Target, a helix-turn-helix type 11 domain-containing protein from Eubacteriales: MGVYERRLMIVEMLSVAKRITYHYLAQELSVSVETIRTDIIALMCIYPIEITRGRNGGVKLADGYPVRRKLLGEEEAALLMDLRAQLTGEKLKMMDNIILQLAAH

Starting binder: DELLEKLKEAKEKIKFYKKEVEEIYEENEDELEEEDKEIFEIFEKAFEMLEEKVEMLIEMYKSGSGSEEKLEKLAEFLVKRADHAFKQFEKLLQ

Modelled complex:
Amino acid sequence: MGVYERRLMIVEMLSVAKRITYHYLAQELSVSVETIRTDIIALMCIYPIEITRGRNGGVKLADGYPVRRKLLGEEEAALLMDLRAQLTGEKLKMMDNIILQLAAH
Amino acid sequence: DELLEKLKEAKEKIKFYKKEVEEIYEENEDELEEEDKEIFEIFEKAFEMLEEKVEMLIEMYKSGSGSEEKLEKLAEFLVKRADHAFKQFEKLLQ
Repeated sequence: MGVYERRLMIVEMLSVAKRITYHYLAQELSVSVETIRTDIIALMCIYPIEITRGRNGGVKLADGYPVRRKLLGEEEAALLMDLRAQLTGEKLKMMDNIILQLAAH
Repeated sequence: DELLEKLKEAKEKIKFYKKEVEEIYEENEDELEEEDKEIFEIFEKAFEMLEEKVEMLIEMYKSGSGSEEKLEKLAEFLVKRADHAFKQFEKLLQ
């Protein structure tokens, strides 16, 4: 399972659950807790993820966040595709990674 | 040229958030439990990534890439993510 696919699965799990622990995510996705932390850090740049401490600690999406709707609007997605069209080489690869992480379509 | 200044302001705001996390960590390192240290690291790295994304927007602006309106909207999105993350960090300190 690739990094992008795993991170999309994390978002899907968060969209249907109120709160999920790092341990549960690591177990369900067959990766280390450290890998899950790295995933959460990257996802915090895209989604309003909230972190809780203690015995019932874990991660959640902010209440009412509409994950099943487009994360980016059509205007925002069009912006990324316009910018992408002007890039080459390593900058194009970086933009493609940004688009994939933002799940723009 | 107002967009470049807005992009720079976004970067400085995120850099400020990162610095606040780092300073509080350094001032309290000896008293922090392992869970707290992990939380500080998560926020520091999140702000570092956000700062890098804004720097990429600045580079795109300087190279003449993309429309100014669209660069501005993406910068506002990244600031919104940073503001939310910092608010969450502040809540965890209480």

Every structure here is computed, and the binding verdicts come from those models rather than from measurements.

Would I regret ordering the binder with His84 to Ile?

Prediction: Probably; binding gets far worse. In the starting design, which is the first parent, His84 in helix 3 rests against target Pro48. With Ile, the model cannot place the binder reliably. A branched aliphatic group may be a poor stand-in for the flat, polar ring.

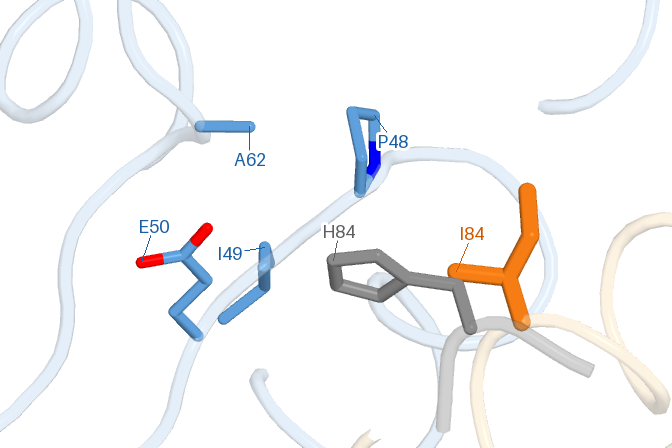
His84 to Ile near target Pro48 and Glu50, with the old side chain gray, the new one orange and target residues blue. In every panel, a dashed line is a polar contact in that particular model; the text follows the consensus of the predictions, so the two can differ.

Is Phe43 to Tyr, together with Leu50 to Met, beneficial, detrimental or neutral?

Prediction: Beneficial. Both sit in binder helix 2. Tyr43 keeps the ring's contact with target Met44 and Ile51, while Met50 touches Met44 as well as Cys45. Elsewhere, binder His84 gains a hydrogen bond to target Glu50, and binder Ile39 replaces Leu92 against target Ile51. The nonpolar patch may be better filled, though neither substitution can be credited alone. This variant becomes the parent.

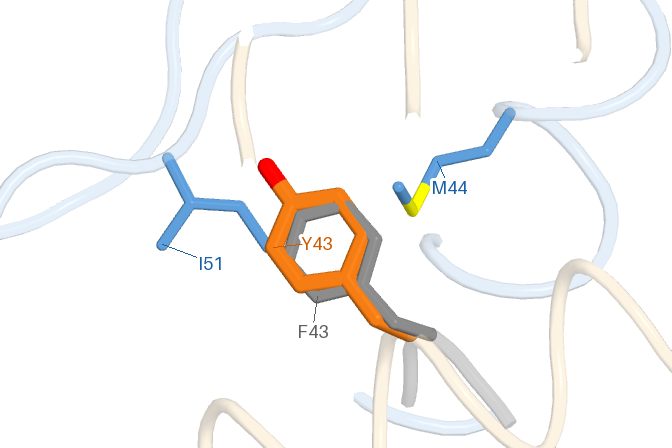
Phe43 to Tyr beside target Met44 and Ile51.

Do Ile39 to Gln and Tyr43 to Met make a stronger or weaker binder?

Prediction: Weaker. In helix 2, Gln39 keeps its contact with target Ile51 and adds hydrogen bonds to Tyr22 and the backbone of Thr52 and Gly58. Met43 still meets target Met44 and Ile51. However, binder Ile42 leaves Ile51, and binder Glu35 loses its hydrogen bond to target Gly54. The new polar contacts apparently do not make up for this and the missing ring.

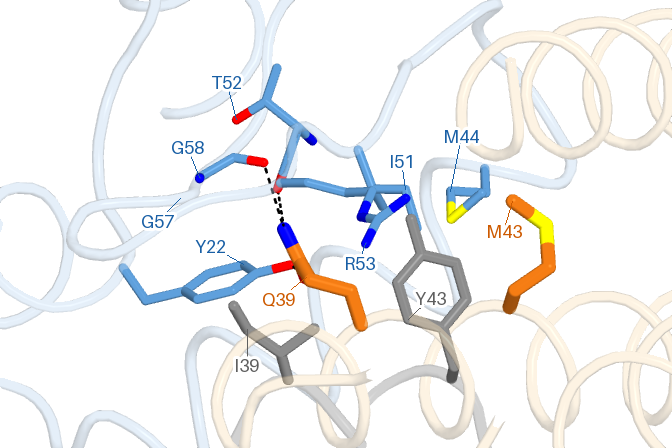
Ile39 to Gln and Tyr43 to Met, with target Tyr22, Met44, Ile51, Thr52 and Gly58.

Is Lys45 to Glu an order I would regret?

Prediction: Not really; binding is about the same. Either side chain lies against target Ile41 from helix 2, suggesting that the contact relies on the carbon stem more than the charged tip. The parent keeps Lys45.

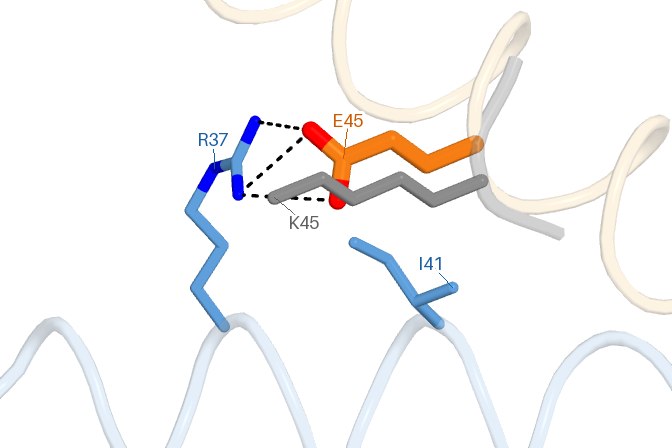
Lys45 to Glu near target Arg37 and Ile41.

Which label fits Ser65 to Tyr: beneficial, detrimental or neutral?

Prediction: Neutral. Ser65, in a binder loop, has no steady contact with the target, whereas Tyr reaches target Gln86. This extra contact seems to add little, and the substitution is not kept.

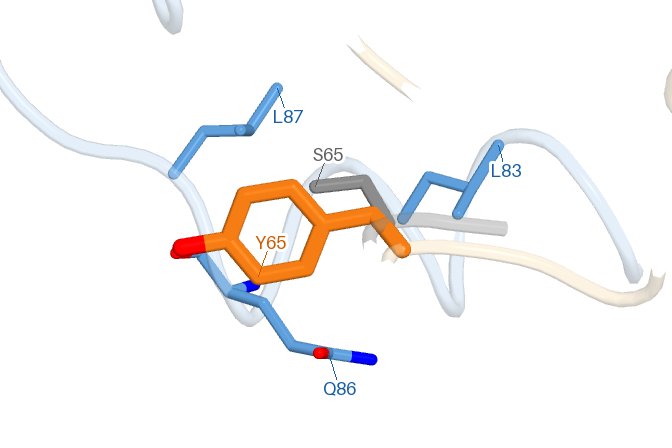
Ser65 to Tyr near target Leu83, Gln86 and Leu87, with the old binder overlaid on the new pose.

With Tyr43 to Glu, is the binder stronger or weaker?

Prediction: Much weaker. Tyr43 covers target Met44 and Ile51, and the Glu variant has no dependable docked arrangement. Pressing a carboxylate against these nonpolar side chains would strip it of water without offering a partner, which likely explains the loss.

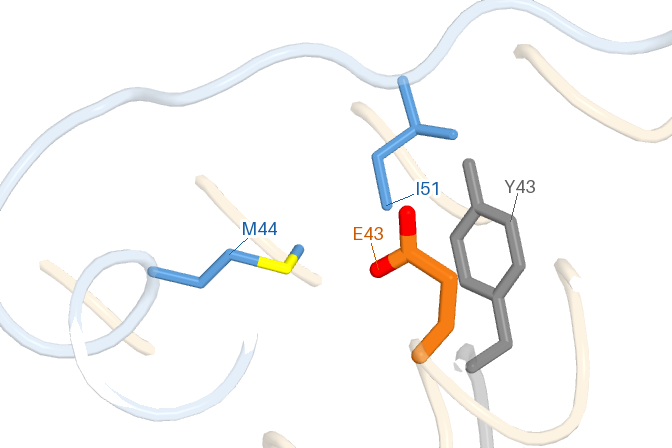
Tyr43 to Glu beside target Met44 and Ile51.

Would I regret ordering Arg81 to Met with Gln88 to Asn?

Prediction: Not really; binding hardly changes. In helix 3, Met81 keeps the contacts Arg makes with target Cys45, Ile46 and Tyr47, but loses Pro48. Asn88 stays against target Glu50 and adds a hydrogen bond to the Ile51 backbone. The effects may be small or may cancel, and the parent stays.

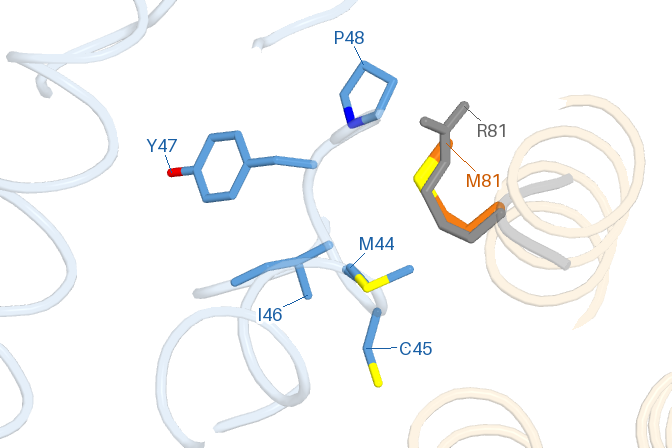
Arg81 to Met along target Cys45, Ile46, Tyr47 and Pro48.

Are Glu35 to Lys and Lys53 to Glu, made together, beneficial, detrimental or neutral?

Prediction: Strongly detrimental. In the parent's helix 2, Glu35 lies against target Arg53 and hydrogen-bonds to the Gly54 backbone, while binder Lys53 touches target Cys45. With both charges reversed, the model finds no convincing complex. Repulsion between Lys35 and target Arg53 is plausible, but either substitution could be responsible.

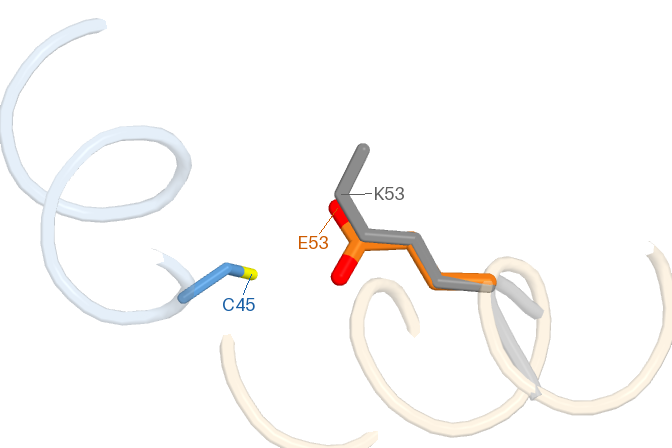
Lys53 to Glu near target Cys45, with the variant overlaid on the parent's pose.

Is a binder carrying Glu35 to Asp and Gln88 to Lys stronger or weaker?

Prediction: Weaker. Asp35 keeps the charge but only grazes target Gly54 and Arg55, probably being too short to make Glu's hydrogen bond. Lys88 forms a salt bridge with target Glu50, yet binder His84 loses its hold on that residue. The new bridge may simply displace a useful contact.

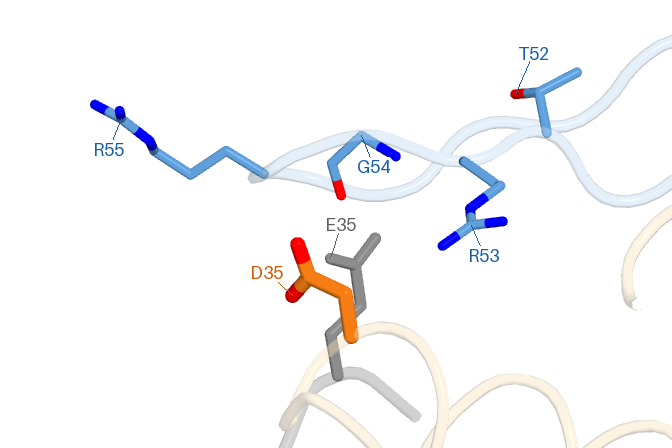
Glu35 to Asp near target Arg53, Gly54 and Arg55.

Is His84 to Arg a substitution I would regret?

Prediction: Probably; binding is far worse. His84 touches target Pro48 and Glu50 and hydrogen-bonds to the latter. Arg keeps only Pro48, although its charge might seem to suit Glu50. Together with the Ile result, this suggests that the compact ring's shape matters here.

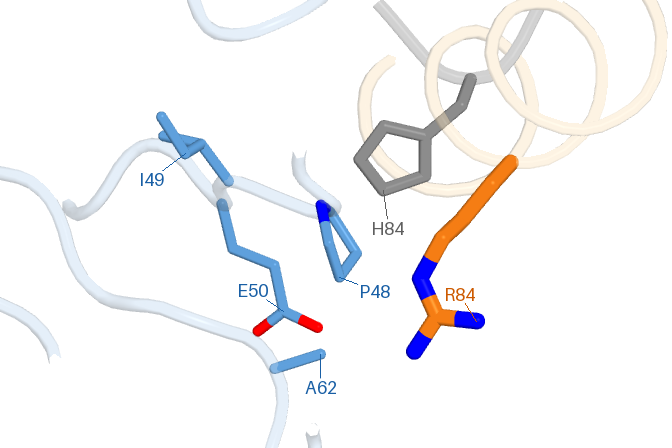
His84 to Arg near target Pro48 and Glu50.

How should Met50 to Phe with Leu92 to Lys be labelled: beneficial, detrimental or neutral?

Prediction: Detrimental, by a large margin. Binder Met50 sits against target Met44 and Cys45. Leu92, late in helix 3, leans on target Arg53 and hydrogen-bonds to it through its own backbone. The variant cannot be docked with confidence. A rigid Phe may crowd the patch, or Lys may repel Arg53; the pair cannot tell us which.

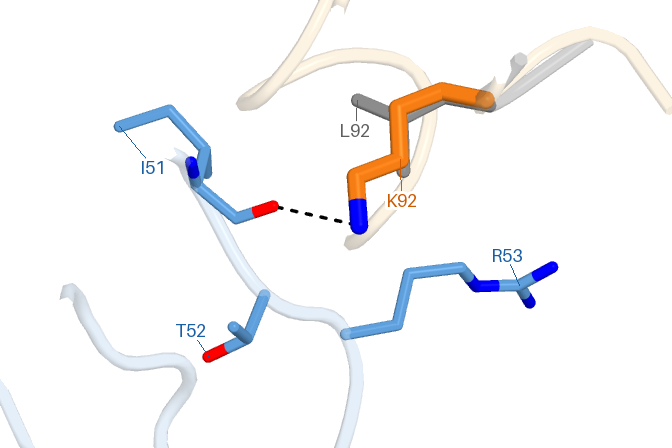
Leu92 to Lys near target Ile51, Thr52 and Arg53.

Do Lys53 to Asp and Gln88 to His leave the binder stronger or weaker?

Prediction: Weaker. Asp53 scarcely reaches target Cys45, which the longer Lys lies against. His88 stays on target Glu50 and adds a hydrogen bond to the Ile51 backbone. The binder also shifts on the target, bringing its Ile42 onto target Met44, so the loss is hard to assign to one site.

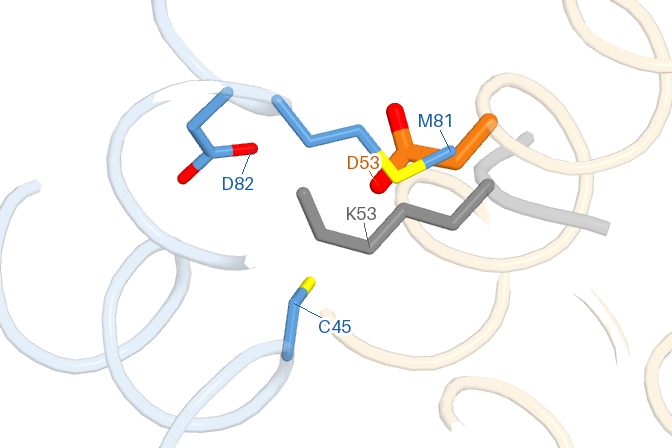
Lys53 to Asp with target Cys45, Met81 and Asp82.

Would ordering Phe77 to His be cause for regret?

Prediction: No, it improves binding. Phe77, in helix 3, makes a nonpolar contact with target Ile46, whereas His hydrogen-bonds to that residue's backbone. A ring able to satisfy a main-chain polar group seems to suit this spot better. This variant becomes the parent.

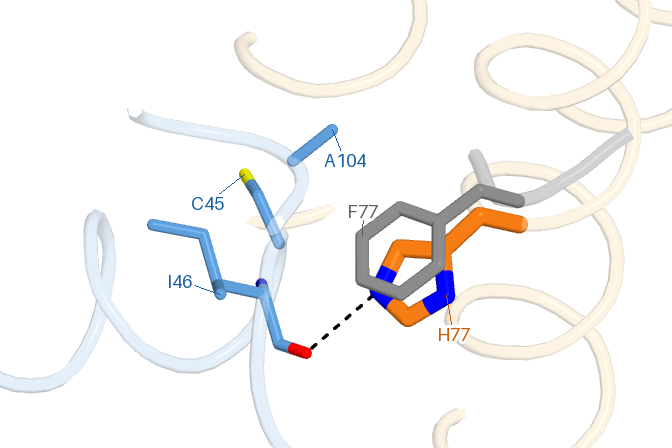
Phe77 to His near target Cys45, Ile46 and Ala104.

Is Glu35 to Ile with Leu78 to Met beneficial, detrimental or neutral?

Prediction: Detrimental. Ile35 touches target Gly54, but its side chain cannot hydrogen-bond there and it loses the Arg53 contact. In helix 3, Met78 settles against target Cys45, which Leu only brushes. That added contact apparently does not offset the loss at position 35.

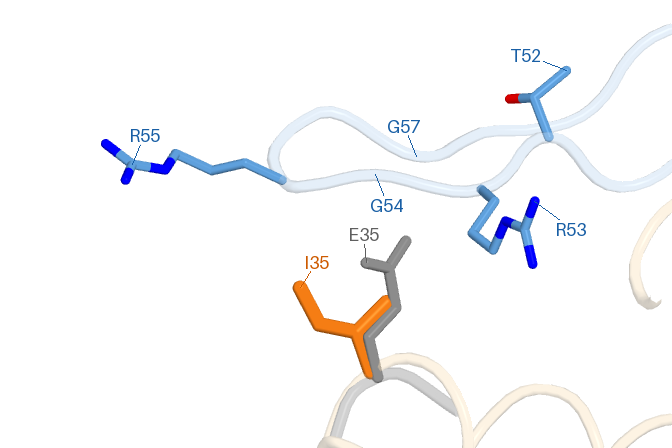
Glu35 to Ile near target Arg53, Gly54 and Arg55.

Would Glu35 to Arg with Leu78 to Val give a stronger or weaker binder?

Prediction: Much weaker. Arg35 gives up Glu's contacts and only skims target Gly54 and Arg55. Val78 trades a faint contact with target Cys45 for one with Gln101. A positive charge near target Arg53 and Arg55 is a likely liability, consistent with the Lys35 variant, though neither tests it alone.

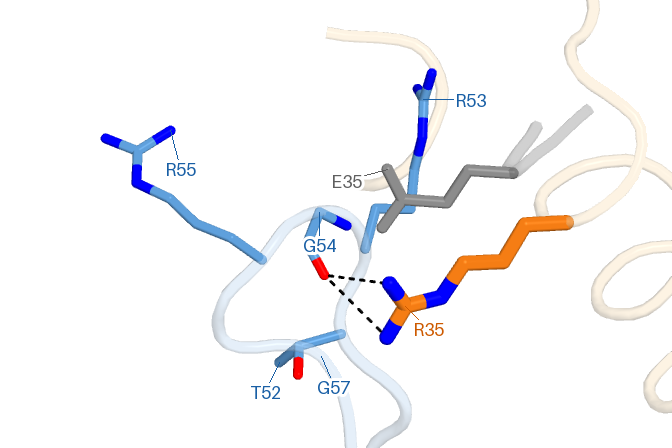
Glu35 to Arg near target Arg53, Gly54 and Arg55.

Would I be sorry to have ordered Lys70 to His?

Prediction: Not really; binding is essentially unchanged. Lys70, in helix 3, touches target Gln101, while His has no consistent partner. That contact appears dispensable, and the parent keeps Lys70.

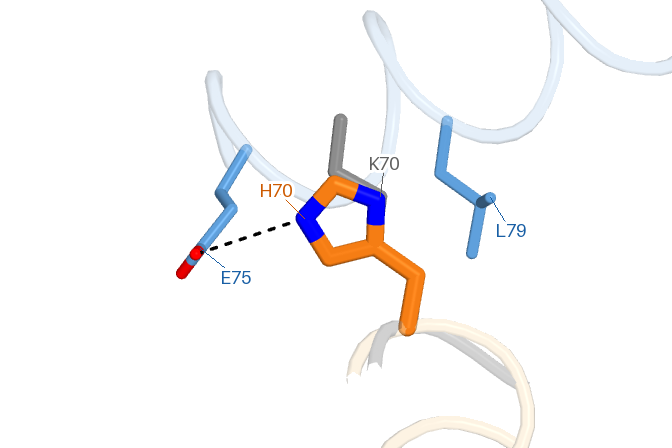
Lys70 to His with target Glu75 and Leu79, the old binder overlaid on the new pose.

Which label suits Leu74 to Gln with Arg81 to Met: beneficial, detrimental or neutral?

Prediction: Beneficial. In helix 3, Gln74 meets target Leu100 and Ala104 as Leu does, and Met81 keeps Arg's contacts with target Cys45, Ile46, Tyr47 and Pro48. These unchanged partners do not explain the gain. Met may suit the largely nonpolar stretch, but it brings no improvement when paired with Asn88, so the credit stays with the pair. Both substitutions are kept.

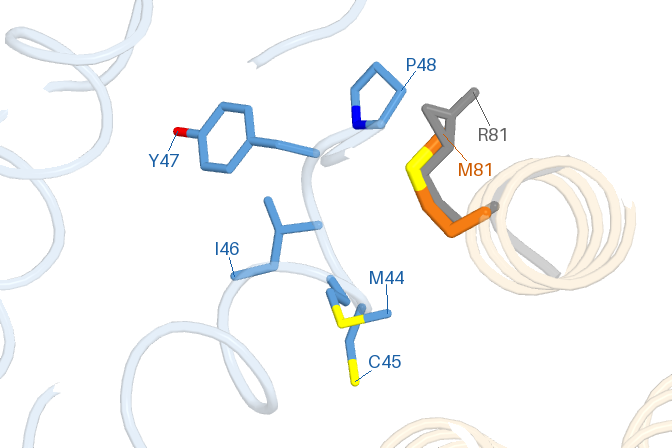
Arg81 to Met beside target Met44, Cys45, Ile46, Tyr47 and Pro48.

This last variant is the best overall, with a confidently modelled interface and far better predicted binding than the starting design. It carries Phe43 to Tyr, Leu50 to Met, Leu74 to Gln, Phe77 to His and Arg81 to Met.

Final binder: DELLEKLKEAKEKIKFYKKEVEEIYEENEDELEEEDKEIFEIYEKAFEMMEEKVEMLIEMYKSGSGSEEKLEKQAEHLVKMADHAFKQFEKLLQ

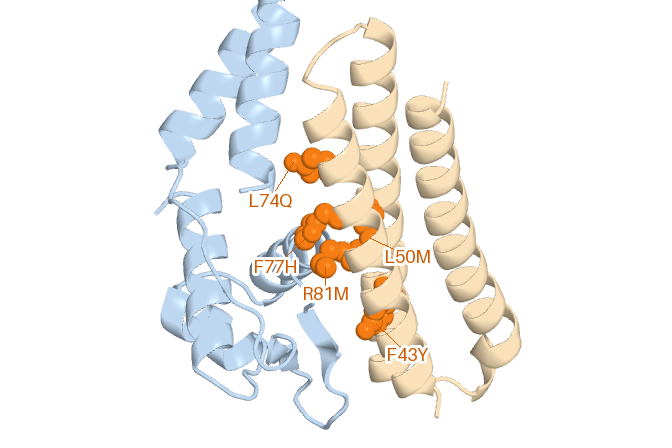
The final complex, with the target pale blue, the binder pale orange and side chains that differ from the start as orange spheres.

What does this target want from a binder?

The predictions favor nonpolar cover for target Met44, Cys45 and Ile51, supplied by Ile42, Tyr43, Ala46, Met49 and Met50 in binder helix 2, with an aromatic ring at 43. From helix 3, they favor His77 bonding to the target's Ile46 backbone, Met81 along Cys45 to Pro48, paired with Gln74 at Leu100 and Ala104, and His84 against Pro48 and Glu50. Binder Glu35 appears to need both length and a polar tip to reach the target's Gly54 backbone, although it is only ever replaced alongside another residue. Nearby, binder Asp36 and Glu38 form salt bridges with target Arg53 and Arg37.

The models argue against Glu at binder position 43 and Ile or Arg at 84. Less certainly, they disfavor positive charge at 35 or 92, Phe at 50 and an acid at 53. Positions 45, 65 and 70 tolerate the substitutions tried, and an added hydrogen bond or salt bridge does not guarantee a predicted gain, especially when existing contacts are lost.